Client: How does a small helical binder grip a surface that mixes acidic side chains with exposed greasy ones? The target is a thioredoxin-like protein from Streptomyces.

Target sequence: MTDSTPETPGSAPVVLDVWCELQCPDCHTALDDVRALRAHYGDRLDIRLRHFPLEKHKHAYAAAQAAEEAFEQGQGWPYVEAVLARTEELGERGERVLLDAARELGLDAEEFDTALIDGRHLLIVDADQAEGKAIGVTGTPTYVIDGERLDGGKSQDGLRARIQEIADRLLGA

Starting binder: ESVIERYEKLRAEMSEVSDEVHRAIFKSDLTPQEVEAQAEDPANDSPDPAVQTLRRFLRLRARRRALGPLYKAALRAAAQ

Here is the predicted structure of the unmutated complex.
Amino acid sequence: MTDSTPETPGSAPVVLDVWCELQCPDCHTALDDVRALRAHYGDRLDIRLRHFPLEKHKHAYAAAQAAEEAFEQGQGWPYVEAVLARTEELGERGERVLLDAARELGLDAEEFDTALIDGRHLLIVDADQAEGKAIGVTGTPTYVIDGERLDGGKSQDGLRARIQEIADRLLGA
Amino acid sequence: ESVIERYEKLRAEMSEVSDEVHRAIFKSDLTPQEVEAQAEDPANDSPDPAVQTLRRFLRLRARRRALGPLYKAALRAAAQ
């Protein structure tokens, strides 16, 4: 009896998309769930940051681009965590918070600054936001797994359990 | 106007135009990919504000990049 290891579609991980923006305090709270899910599933669950900068948050668009550069430099989730820990400060100081977080993680600051100035990642962010709109995302965080949209900004009760239920089913639990 | 001043003005303008690109794409009936493809096509004459704004951003970026070597040389000279 072969399990799915030879097809290792099971090596094709289950994808969890998290529509998020880095000025959102609810996305900061959501990191607890992201961290727990990553610890539980490891590489079997691919947790992807999807950008949904909210219009009311002046620095969310820049922060999303900064996160993409941090992912390019191999420090994406640590950067996202660092910026989300500073959502109020980001709202007040903007670019300074983004650059400070990059320096604190040892990112290539000159390349980071160039990426932001050149708009290297702006269309990736806009494409994510357009896709989010198309599938009905109206706030952050919003989770999508196996085509099911789960709104995380209102209540977190049962959300992680529902995500795990879906992930376990897809992984052949 | 010095190279340093010209470069810094382009930086500031690009930051503002980047925000305009974002807002215009949000309002456009075109997808971001369509906006990009049309903005980069020199034969395209789209009236779409997102396409026009992205073209402006790309032109500013080209001008800033062209000044890059001179800007770096000017900074080194000023640091003496």

Consultant: It has to pair charges and cover nonpolar patches at once. Every structure and outcome here is computed, not measured.

In the starting model, the binder's R11, R64, R65 and K72 form salt bridges with the target's D113, D118 and E110. Binder M14 rests on target I117, and binder H22 lies against target Y61 while hydrogen-bonding to D126. Each variant is built on the best design so far and compared with it.

Client: Should I expect S15K+F26R to leave binding intact, or change it?

Consultant: Change it, for the worse, by prediction. On helix 1, K15 gains a salt bridge to target E95, where serine had no steady contact. R26 gives up phenylalanine's contacts with target Q129 and K133 for a salt bridge to E55 and a hydrogen bond to the P53 backbone. It also sits near the positive K133, which may cost something, though neither swap is isolated.

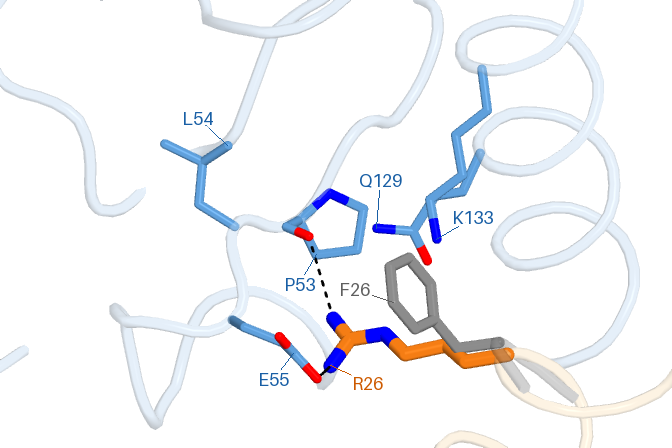
F26R beside target P53, E55, Q129 and K133, with the old side chain gray, the new one orange and target residues blue. Here and below, any dashes link polar atoms that lie close in one sampled model; the text counts only contacts that most of the models share.

Client: Is binding better after R11M, or not?

Consultant: Not. It's predicted to be far worse, with no reliable bound arrangement. Arginine pairs with target D113 and leans on I117. Methionine could supply the greasy contact but not the charge, so the salt bridge probably matters.

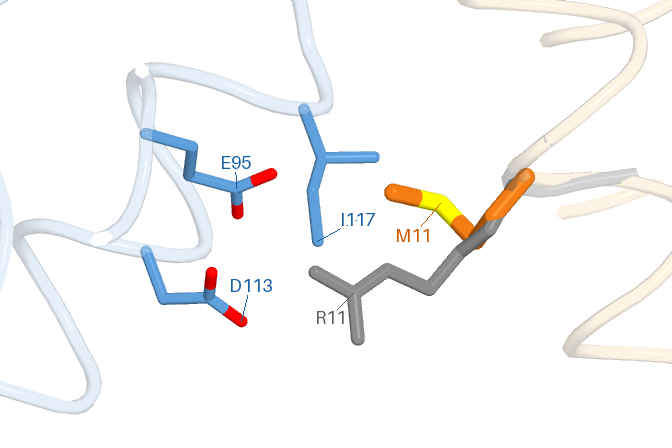
R11M overlaid on the earlier pose, near target D113 and I117.

Client: Quick sanity check on H22M: gain, loss, or wash?

Consultant: A large predicted loss, and the binder's placement becomes uncertain. Histidine offers both a ring for target Y61 and a hydrogen bond for D126. Methionine plausibly fails because it offers neither.

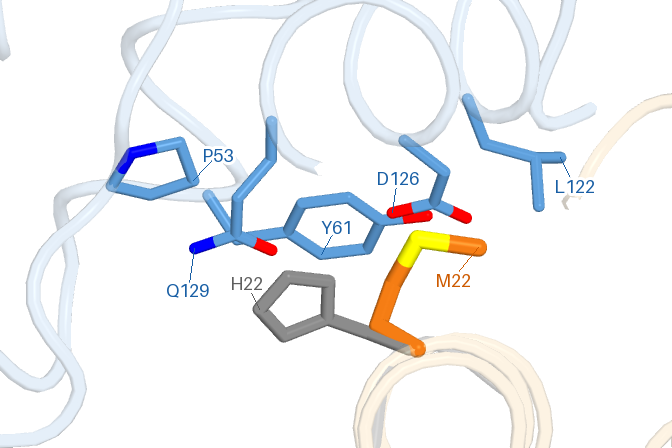
H22M overlaid on the earlier pose, near target Y61, D126 and Q129.

Client: Does binding get worse or better with M14Y+H22Q?

Consultant: Much worse, most likely, with no dependable pose. Tyrosine may be too bulky where methionine meets target I117. Glutamine can hydrogen-bond but has no ring to lay against target Y61. Either could be responsible.

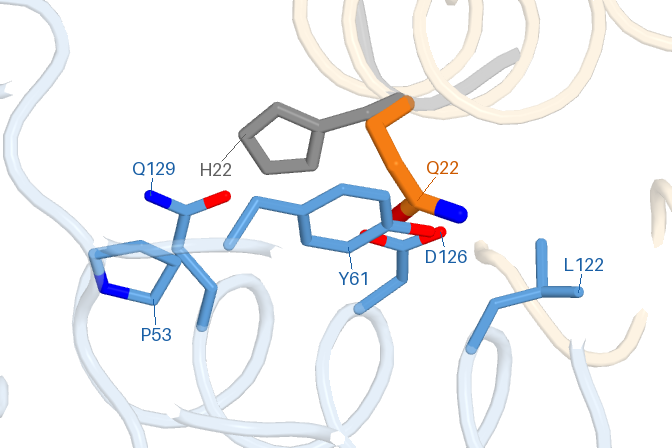
H22Q overlaid on the earlier pose, near target Y61, D126 and Q129.

Client: Should I expect S18K+F26M to change binding?

Consultant: Yes, for the better in the model, making this the best design so far. Serine only grazes target Y61 and Q65, whereas the longer K18 hydrogen-bonds to the L116 backbone and lies against L122. M26 loses the hydrogen bond with target K133 but settles on D126 and Q129. Binder H22 also picks up a hydrogen bond to target Q129. The swaps share the credit.

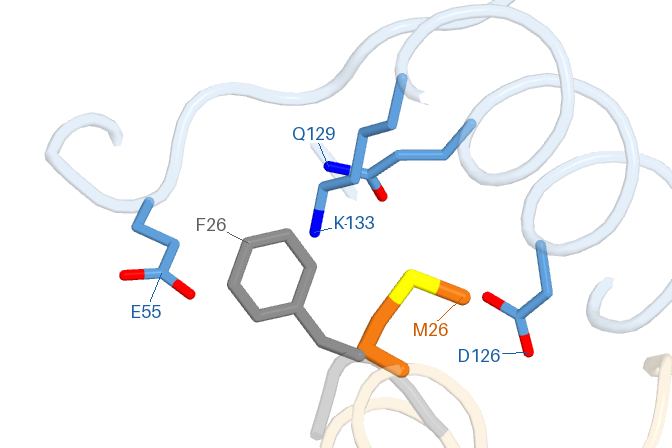
F26M beside target D126, Q129 and K133.

Client: Is binding better after R11E+E36H?

Consultant: No, it's predicted to be far worse, without a trustworthy pose. E11 puts a negative charge where arginine paired with target D113, so repulsion is a reasonable suspect. On helix 2, H36 replaces a glutamate resting on target L123, and its share is unknown.

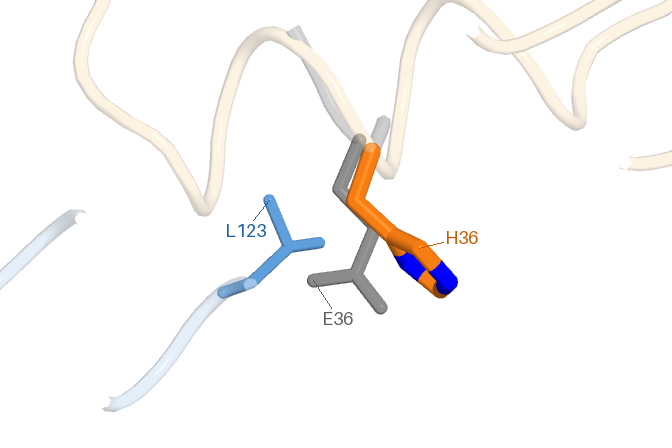
E36H overlaid on the earlier pose, near target L123.

Client: H22Y+F57W: gain, loss, or wash?

Consultant: A heavy computed loss, with no settled docking. Both rings grow. Tyrosine may not fit histidine's place among target Y61, D126 and Q129, while tryptophan on helix 3 may crowd target D118 and G119, where phenylalanine sits.

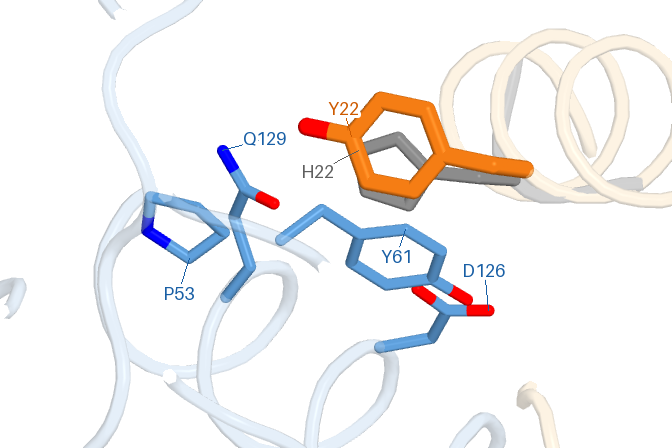
H22Y overlaid on the earlier pose, near target Y61, D126 and Q129.

Client: Can you tell me whether D19E+E36N makes binding worse or better?

Consultant: Far worse, most likely, and the model finds no convincing complex. Binder D19 only brushes target Y61, and binder E36 rests on target L123. Those modest contacts don't explain so large a drop.

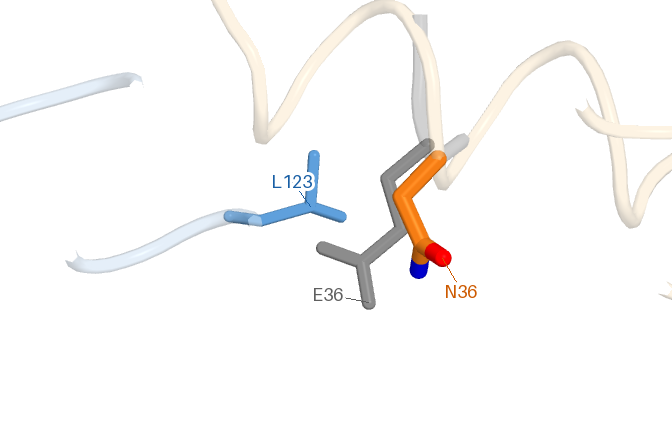
E36N overlaid on the earlier pose, near target L123.

Client: Should K18S+D19Q leave binding intact?

Consultant: Yes, predicted binding is about the same, so the best design so far stays. S18 loses lysine's contacts with target L116 and L122, and Q19 skims target Y61 just as aspartate does. Lysine seems dispensable, unless removing the neighbouring acid compensates.

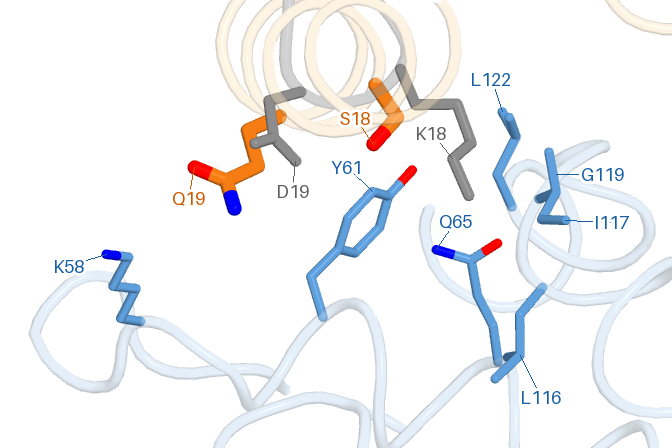
K18S+D19Q beside target Y61, L116 and L122.

Client: Is binding better after G68Y, or not?

Consultant: Better, yes, by prediction, and it carries forward. Glycine on helix 3 has no lasting target contact. Tyrosine lies against target E110 and hydrogen-bonds to it. This lone swap probably helps by filling unused space and giving that acid another partner.

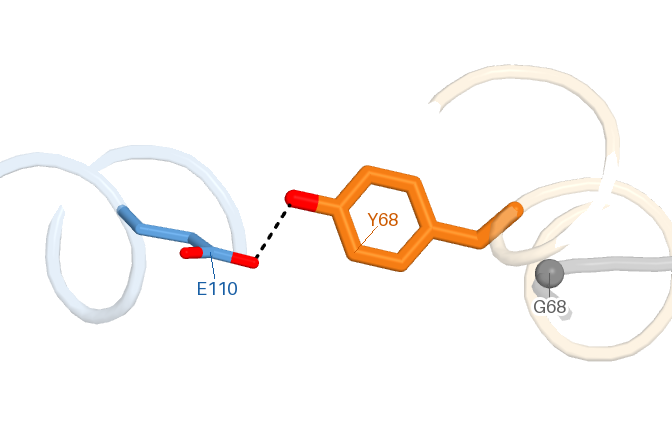
G68Y beside target E110.

Client: Quick check on K18S+D19F: gain, loss, or wash?

Consultant: A computed wash, so it isn't kept. F19 packs against target Y61, which aspartate hardly reaches, and binder F57 gains contact with target L122. But S18 gives up target L116 and L122, so the effects may cancel.

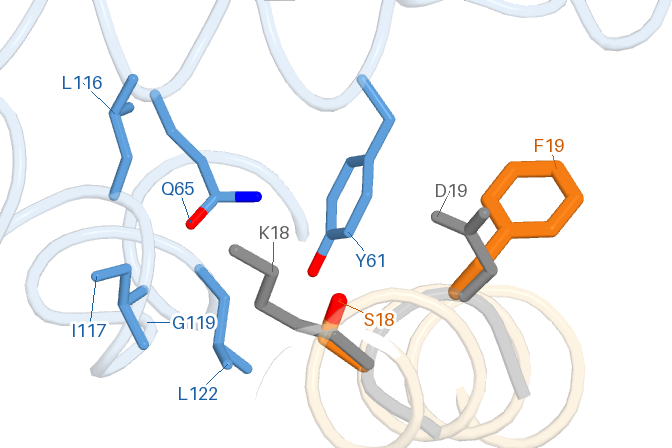
K18S+D19F beside target Y61, L116 and L122.

Client: Does binding get worse or better with M26R?

Consultant: Much worse, most likely. Arginine trades methionine's packing on target D126 and Q129 for a salt bridge to E55 and a hydrogen bond to Q129. Those look attractive, so the contacts don't readily explain the drop. Perhaps its broad charged tip fits poorly here.

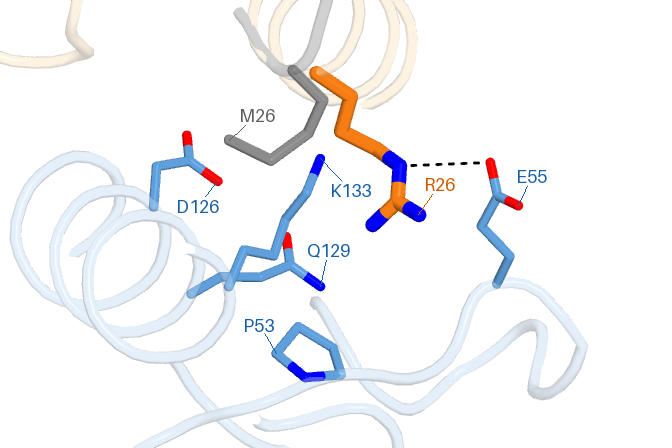
M26R beside target E55, D126 and Q129.

Client: Should I expect K18Y+E36Q to leave binding intact, or change it?

Consultant: Change it, greatly for the worse in the model, leaving the pose in doubt. A rigid ring may not fit where lysine reaches target L116 and L122. Binder E36 hardly meets target L123 at this stage, but its swap can't be excluded as the cause.

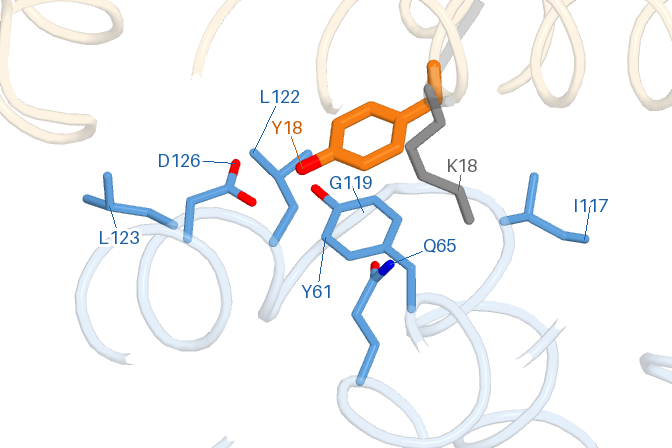
K18Y overlaid on the earlier pose, near target Y61, Q65 and L122.

Client: Is binding better after I25Y+P32E?

Consultant: No, it's expected to be far worse, with no clear bound position. Binder I25 and P32 both rest on target D126, and the proline also covers A127 and A130. Tyrosine adds bulk and glutamate brings negative charge toward that aspartate, so either could spoil the fit.

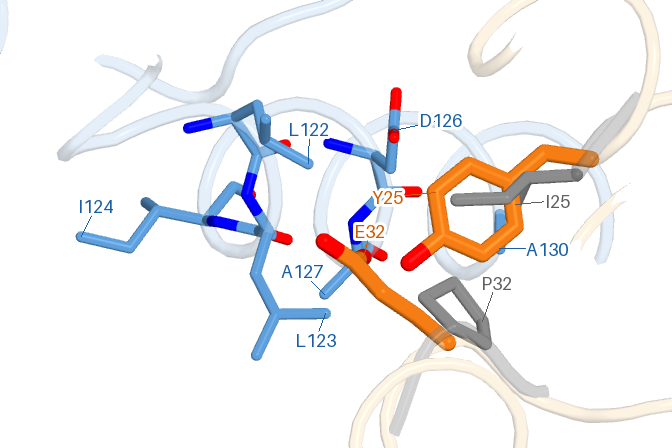
I25Y+P32E overlaid on the earlier pose, near target D126, A127 and A130.

Client: And K18Q+D19Y: gain, loss, or wash?

Consultant: A predicted gain, and it becomes the best design so far. Q18 keeps lysine's contacts with target L116 and L122, and its amide adds a hydrogen bond to Q65. Y19 packs on target Y61, which aspartate only skims, and binder F57 reaches target L122. Similar packing brings no net gain in K18S+D19F, so having both positions engaged may be what counts.

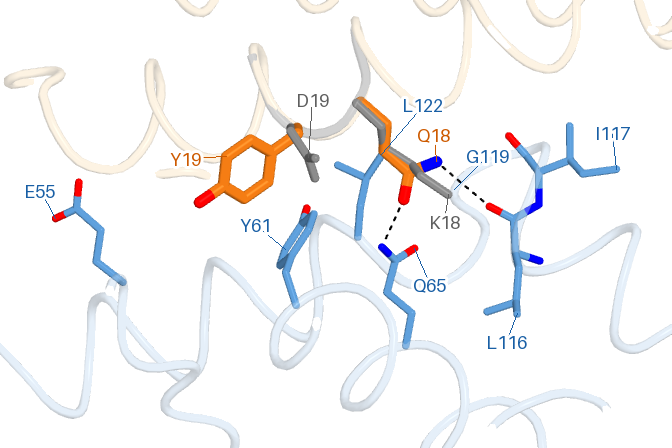
K18Q+D19Y beside target Y61, Q65, L116 and L122.

Client: Does binding get worse or better with M26K+E36D?

Consultant: Most likely neither, so the pair isn't kept. K26 exchanges packing on target Q129 for a salt bridge to E55. D36 still touches target L123, while binder R64 loses its packing on target D118. Positive charge at binder position 26 therefore seems tolerable in this combination.

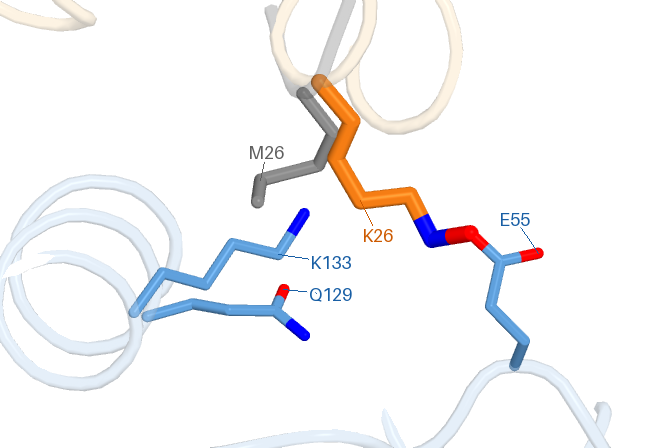
M26K beside target E55, Q129 and K133.

Client: Which design comes out best overall?

Consultant: The one carrying S18Q+D19Y+F26M+G68Y relative to the start. Its predicted binding is far better, and its modelled interface is confident.

Final binder: ESVIERYEKLRAEMSEVQYEVHRAIMKSDLTPQEVEAQAEDPANDSPDPAVQTLRRFLRLRARRRALYPLYKAALRAAAQ

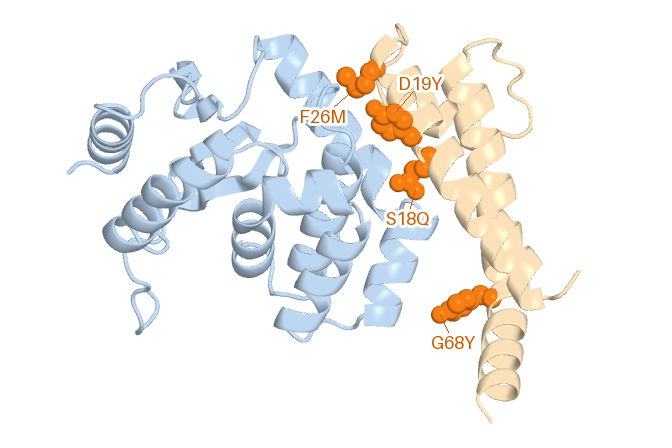
The final complex, with the target pale blue, the binder pale orange and side chains that differ from the start as orange spheres.

Client: So what does this target want from a binder?

Consultant: The predictions favor positive side chains facing its acids: binder R11 at target D113, R64 and R65 at D118, and K72 at E110. Only R11 is probed by swaps. They also favor histidine at binder position 22, between target Y61 and D126, and tyrosine at 68, against target E110.

Together, a slender hydrogen-bonding side chain at binder 18 and an aromatic at 19 suit target Q65, L116 and Y61. Methionine serves at binder 26, and binder M14, I25, P32 and F57 supply close nonpolar packing.

The predictions argue against replacing binder R11 or H22, or putting arginine at 26. Bulkier rings at binder 14, 18, 25 or 57, glutamate at 32 and loss of the acid at 36 also look risky, though that evidence comes only from paired swaps.